An isoleucine on a helix of the cation transport regulator ChaB offered a hydrophobic patch amid charged residues, next to a strand whose backbone was available for hydrogen bonding. This site was the target of a 124-residue nanobody.

Target sequence: MNVPYQIPGRAPDEDRSQNVSSYWRERFTEEPYYTEGDRYEDYESAYLVGHEARIRENARAYDQVEAELHRDWEAKRGTDGLSWSKARHAVKRAWENAADFVSGDSKPKP

Starting nanobody: EVQLVESGGGLVQPGGSLRLSCAASGRTDSTPWMGWYRQAPGKGRELVAGIRVSDGSTGYADSVKGRFTISRDNAKNTLYLQMNSLRPEDTAVYYCAFLTLPKVGGDYNLSLYWGQGTLVTVSS

Backbone model:
């Protein structure tokens, strides 16, 4: 969200929304970490983690928070979730994609 | 949709205290995270404090650690920021933010809601 004292030319209190599921369902097969046969449902929680984390992290770089995300992932994934070695690429990609969501209402090409 | 209203800002002397409140209304049933940001004149917005709803864990910017405390009252749907030992560099507009993640029609929708802000001025 952009405010008058933060980013010139943006509304100070503009709310934002993104359908994270539909965005990644349409795009996950184009990602470099995708392996033929992978299902979107296996990646969905990783994309949610990445988007959520980026939005609540305004100043820290991904490398500064990755260990926290790793611990959170292992605590939540259960027996059916992807290992971190698989999930971390999707988390990072979603983190990078979410930067436009925080900084502005952009309709970027993924 | 969520509406957020901040209150509690004002003019205070260095060393003083203020308590900010953020009253939320609307659909807040899936809100994994809440936080306070601030923006000083001519500077970018920075995260000041956040709370994760699932386990109540909190985080603070280094510049406010030990002086500010974030808390919530789930029954009243209200987020608080207790600010102690205030300094001139804490002068800013303070915004609360709620991050929601409802599942709608099988899809997760991520939304970030902001209040209009409340001004805190720390000056002798």
């Amino acid at each position: 969200m952009n405010v008058p004292y933060q980013i010139p030319g943006r509304a100070p209190d503009e709310d934002r929304s993104q359908n994270v599921s539909s965005y990644w369902r349409e795009r996950f097969t184009e990602e470099p970490y995708y392996t033929e046969g992978d299902r979107y449902e296996d990646y969905e929680s990783a994309y949610l983690v990445g988007h959520e984390a980026r939005i609540r992290e305004n100043a820290r770089a991904y490398d500064q928070v990755e260990a926290e995300l790793h611990r959170d992932w292992e605590a939540k994934r259960g027996t059916d979730g992807l290992s971190w070695s698989k999930a971390r690429h999707a988390v990072k990609r979603a983190w990078e994609n979410a930067a436009d969501f925080v900084s502005g209402d952009s309709k970027p090409k993924p | 949709e969520v509406q957020l209203v901040e209150s509690g800002g004002g003019l205070v002397q260095p060393g003083g205290s203020l308590r900010l409140s953020c009253a939320a209304s609307g659909r807040t049933d899936s809100t994994p995270w809440m936080g306070w940001y601030r923006q000083a004149p001519g500077k970018g917005r920075e995260l000041v404090a956040g709370i994760r709803v699932s386990d109540g864990s909190t985080g603070y910017a280094d510049s406010v650690k030990g002086r500010f405390t974030i808390s919530r009252d789930n029954a009243k749907n209200t987020l608080y920021l207790q600010m102690n030992s205030l300094r001139p560099e804490d002068t800013a507009v303070y915004y609360c933010a709620f991050l929601t993640l409802p599942k709608v029609g099988g899809d997760y929708n991520l939304s970030l809601y902001w209040g209009q802000g409340t001004l805190v001025t720390v000056s002798s």

All structures and effects reported here came from a structural model and remain unverified predictions. Numbering is sequential along each chain, not by an antibody scheme. Residues belong to the nanobody unless marked as the target's.

In the starting model, CDR3 residues Y108, L110 and L112 formed backbone hydrogen bonds along the target's R16 to S21 segment, while L99, L110 and L112 surrounded the isoleucine, target I55. Each candidate was made from, and compared with, the best design so far, called the incumbent.

The first candidate combined M34A and D107S. M34 in CDR1 had no steady contact, whereas D107 in CDR3 formed a salt bridge with target R25, hydrogen-bonded to target N19 and lay against target S21. Predicted binding was essentially unchanged, and the incumbent stayed. A34 made no steady contact either, and S107 only grazed the target, suggesting that the salt bridge was dispensable here.

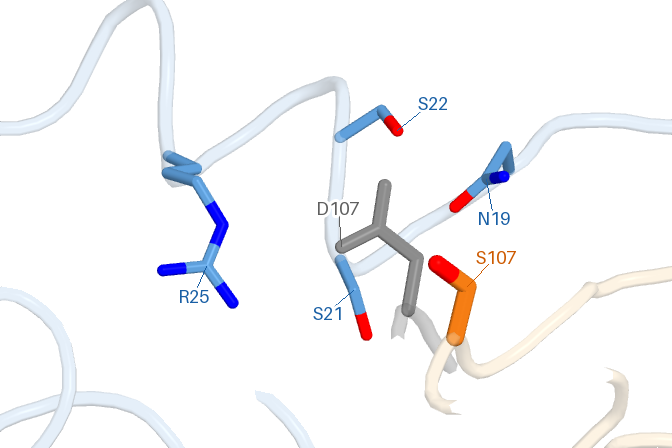
D107S near target N19, S21, S22 and R25, with the old side chain in gray, the new one in orange and target residues in blue. These views use one predicted model apiece and draw its polar contacts as dashes; the text goes by what most predictions agree on, which may be fewer bonds.

D107N altered the same aspartate alongside L112F, at a CDR3 leucine that touched target I55 and paired with the backbone of target R16. The candidate came out behind in the prediction. N107 hydrogen-bonded to target R25, and F112 still met target I55, but the backbone bond was lost and the pose shifted. The larger ring may have disturbed the strand pairing.

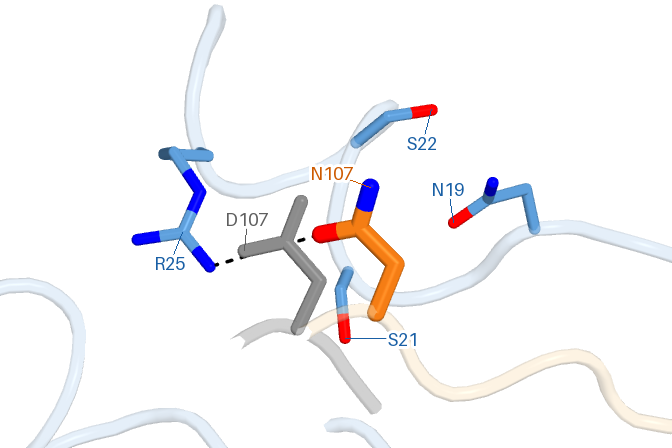
D107N with target N19, S21, S22 and R25.

Y108R and L112Q replaced that leucine and a CDR3 tyrosine that rested on target E44 and L48 and bonded through its backbone to target V20 and S21. Together they were predicted to impair binding severely. The model could not place the nanobody reliably, perhaps because both ends of the paired strand had lost hydrophobic support.

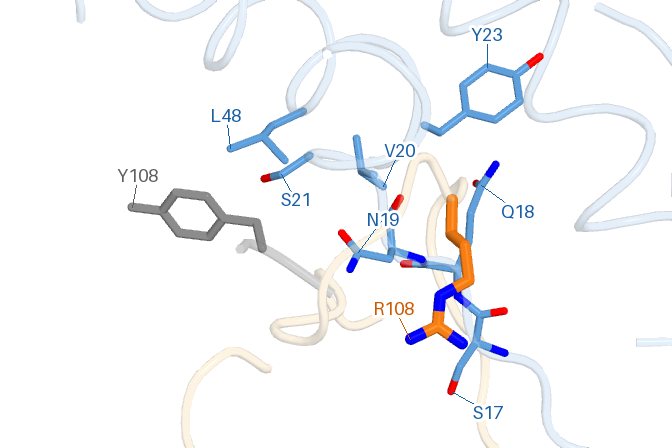
Y108R, overlaid on the earlier pose, with target S17 to S21, Y23 and L48.

Next, Y108E was paired with P32R, at a CDR1 proline that lay against target E52. This candidate fell far behind in the prediction, with no dependable pose. A glutamate would plausibly be repelled by target E44 and cover target L48 poorly, although P32R may have contributed.

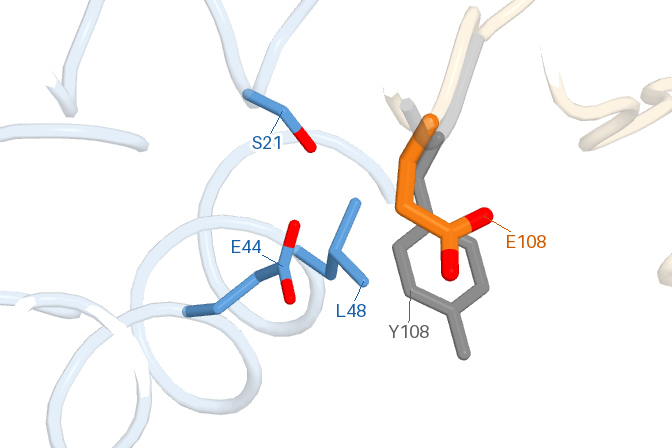
Y108E with target S21, E44 and L48.

L101K and D107A changed a CDR3 leucine touching target L48 and the aspartate bridging to target R25. The pair was predicted to impair binding greatly, and the pose became uncertain. Since serine had been tolerated at 107, a charge beside target L48 was the likelier cause, but neither substitution was tested alone.

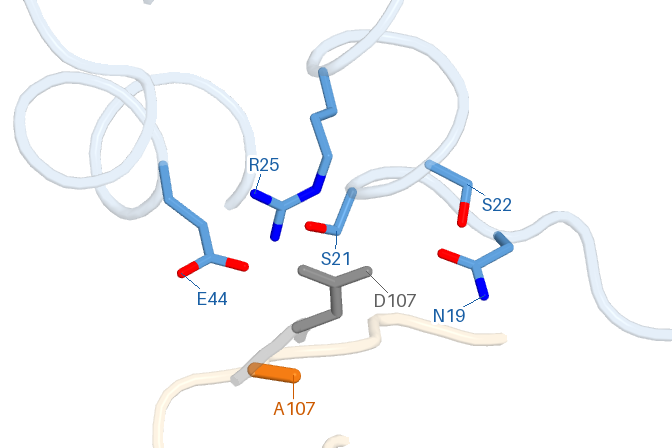
D107A with target N19, S21, S22, R25 and E44.

Y108N and N109T altered the tyrosine on target L48 and its neighbor, which rested on target N19. Again the prediction put the candidate far behind, without a credible pose. Position 108 had now received positive, negative and neutral polar residues, which pointed to the loss of its hydrophobic surface as a shared problem.

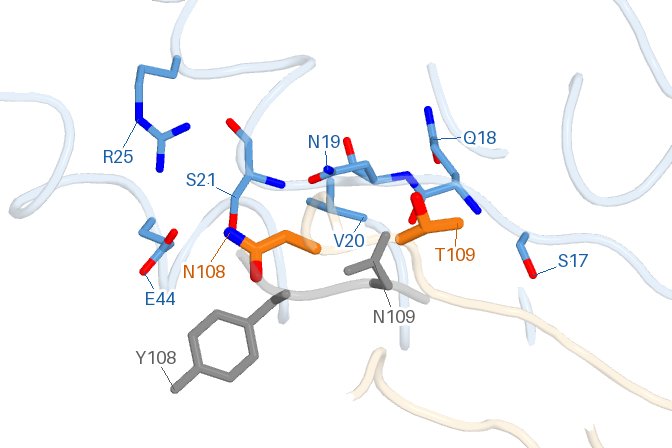
Y108N and N109T, overlaid on the earlier pose, with target S17 to S21, R25 and E44.

T100N and N109Y changed a CDR3 threonine with no steady contact and the asparagine on target N19. They were predicted to improve binding, and both entered the incumbent. In a shifted pose, Y109 lay across target Q18 and N19 and hydrogen-bonded to the latter, while N100 only brushed target I55. The broad ring probably covered the strand better than asparagine had.

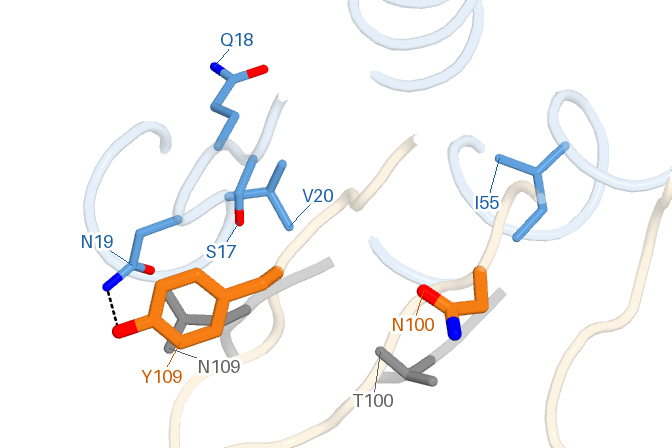
N109Y and T100N with target S17 to V20 and I55.

D107S was then combined with Y108S, removing the aspartate at target R25 and the ring on target L48. The candidate came out far behind in the prediction. No reliable complex emerged, and the earlier tolerance of D107S implicated the small, polar residue at 108.

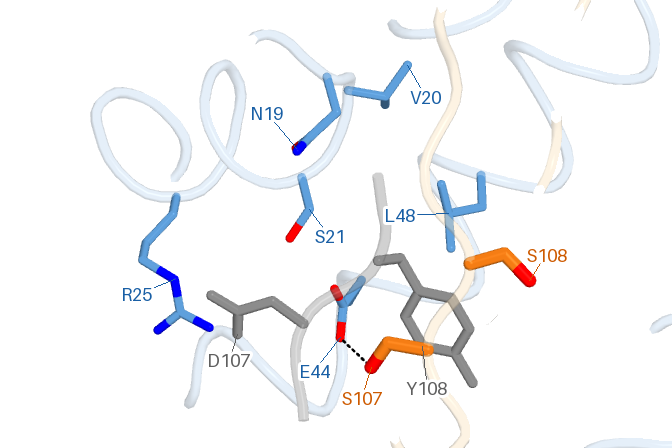
Y108S and D107S with target N19 to S21, R25, E44 and L48.

L99E and Y113E introduced two acids into CDR3. In the incumbent, L99 touched target I55, F101 and V102, and Y113 rested on target D15. These substitutions were predicted to impair binding heavily, leaving the pose unresolved. One carboxylate would have faced hydrophobic residues and the other a like charge, so either could have been responsible.

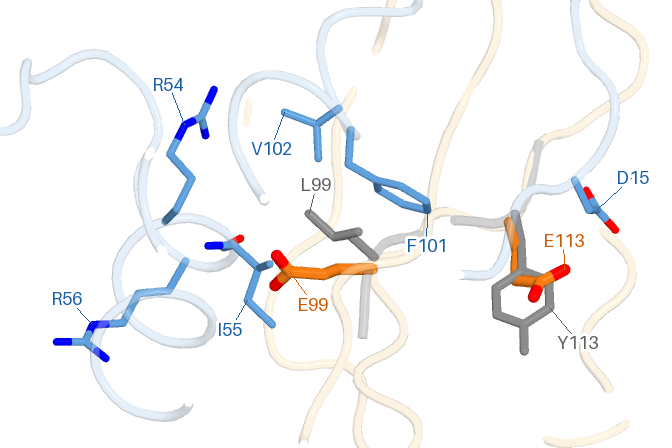
L99E and Y113E, overlaid on the earlier pose, with target D15, R54 to R56, F101 and V102.

Another candidate joined D107S to Y109N, replacing the partner of target R25 and the tyrosine on target Q18 and N19. It came out behind in the prediction. Both new residues made only glancing contact. The pose shifted, bringing framework Y37 to the backbone of target I55 and W114 to target R10, but these gains apparently did not offset the reduced coverage of the strand.

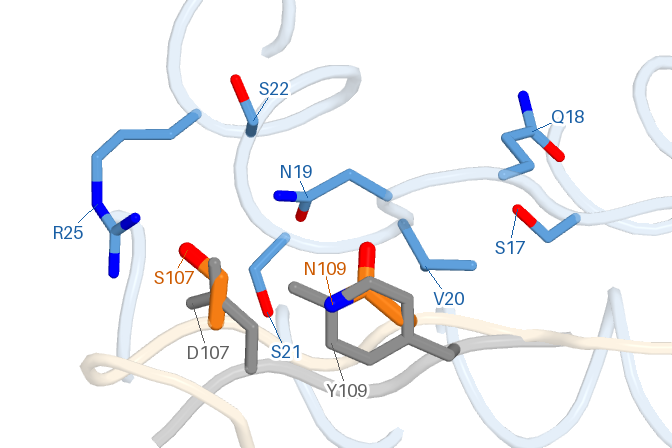
Y109N and D107S with target S17 to S22 and R25.

W33Y and M34G lay in CDR1, where W33 touched target I55 and R56 and hydrogen-bonded to target N58, and M34 had no steady partner. The prediction was about level, so neither was kept. In a shifted pose, Y33 retained those partners and added target E57 and a bond to the backbone of target N58, which G34 just reached. R52 in CDR2 also met target E57. The extra contacts brought no evident benefit.

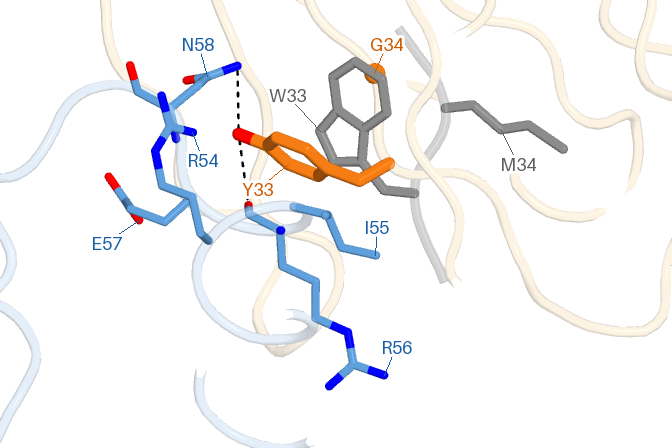
W33Y and M34G with target R54 to N58.

P32T and S111N replaced the CDR1 proline, by then against target I55, and a CDR3 serine hydrogen-bonded to target S17. This candidate came out ahead in the prediction and became the incumbent. T32 hydrogen-bonded to target E52, which proline could not do, and N111 preserved the bond to target S17. The added bond may have outweighed two other changes: Y109 left target Q18, and R52 approached the like-charged target K76.

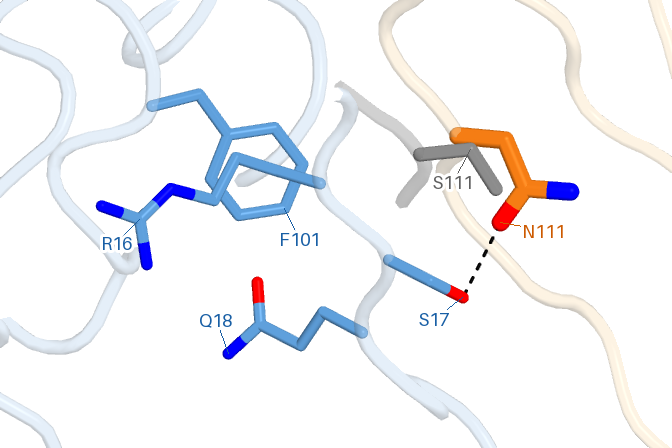
S111N with target R16, S17, Q18 and F101.

L99G and Y108L changed the leucine against target E52 and I55 and the tyrosine against target E44 and L48. The combination was predicted to impair binding. Unlike the polar replacements, L108 kept the tyrosine's packing and backbone bonds. G99 lost steady contact, and although L101 reached target E52, T32 lost its bond to that residue and W114 left target V102. The missing side chain at 99 was the more plausible cause.

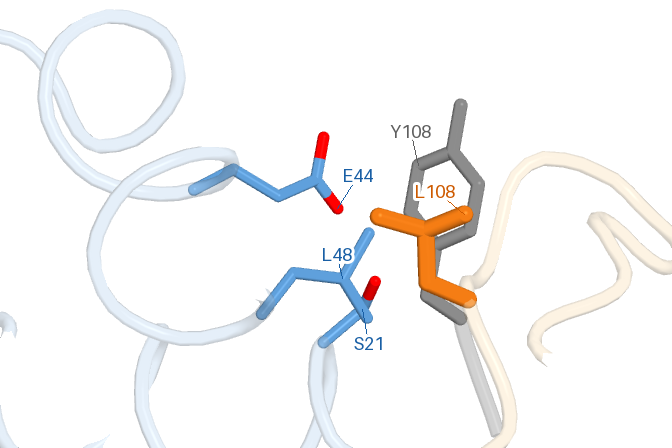
Y108L with target S21, E44 and L48.

In CDR2, S54D and D55V replaced a serine that grazed target K76 and an aspartate without steady contact. The prediction placed this candidate ahead, and both substitutions were carried forward. D54 formed a salt bridge with target K76, while V55 had no steady partner. The new charge pair was the likely source of the gain, though it was not isolated.

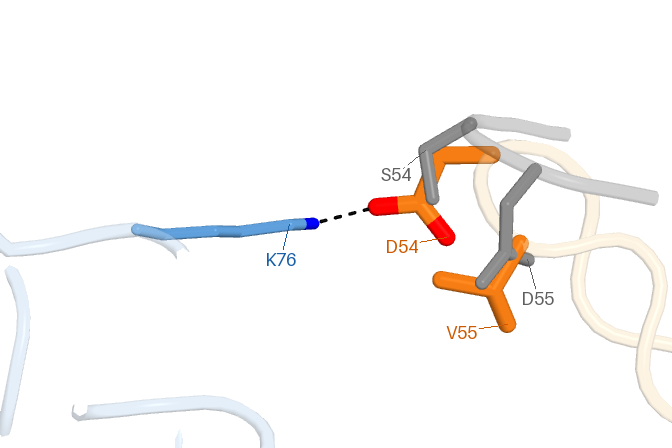
S54D and D55V with target K76.

D54S and Y109S removed the aspartate paired with target K76 and the tyrosine bonded to target N19. They were predicted to impair binding sharply. S54 had no steady contact and S109 merely skimmed the strand; T32 also lost its bond to target E52, and framework R45 left target V102. Weakening two separate parts of the interface probably compounded the loss.

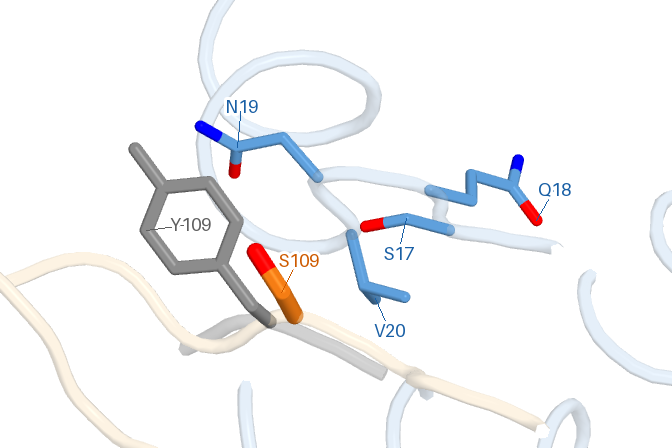
Y109S with target S17 to V20.

T32S and Y109N altered the threonine bonded to target E52 and the same tyrosine at target N19. The candidate ended far behind in the prediction. S32 kept its hydrogen bond, whereas N109 touched target N19 without one. Framework L47 gained contact with target R56, but Y37 and R45 left target V102, and L101 left target L48. Loss of the ring may have loosened the wider interface, although the contacts did not fully explain the size of the drop.

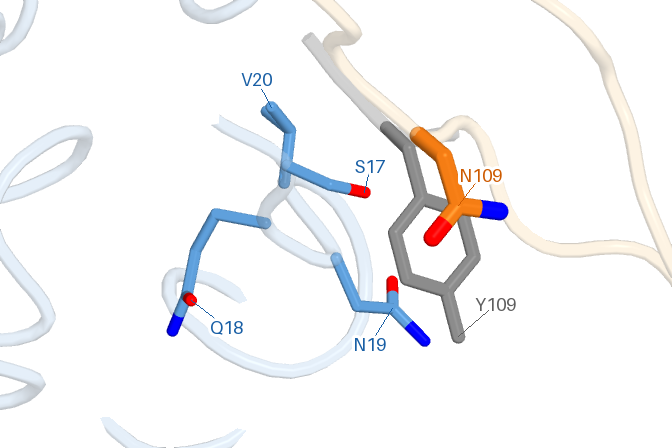
Y109N with target S17 to V20.

The best design carried P32T, S54D, D55V, T100N, N109Y and S111N. It came out far ahead of the starting nanobody in the prediction, with a confidently modelled interface.

Final nanobody: EVQLVESGGGLVQPGGSLRLSCAASGRTDSTTWMGWYRQAPGKGRELVAGIRVDVGSTGYADSVKGRFTISRDNAKNTLYLQMNSLRPEDTAVYYCAFLNLPKVGGDYYLNLYWGQGTLVTVSS

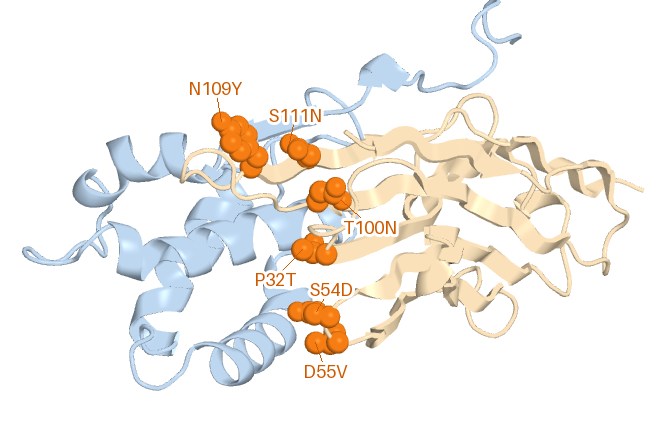
The final complex, with the target in pale blue, the nanobody in pale orange and side chains that differ from the start as orange spheres.

Overall, the predictions favored a CDR3 paired with the target's R16 to S21 backbone and supported by hydrophobic side chains: leucines at 99, 110 and 112 around target I55, and L101 and Y108 against target L48. Leucine preserved the contacts at 108, while tyrosine at 109 appeared to suit target N19 better than asparagine or serine. Around this core, the favored design had a hydroxyl at 32 for target E52, an acid at 54 for target K76 and a hydrogen-bonding side chain at 111 for target S17. The salt bridge from 107 to target R25 seemed less important. Because substitutions came in pairs, these assignments were inferences, but the predictions argued against charged or small polar residues at 108, charges at 99 or 101, and loss of the side chain at 99 or the ring at 109.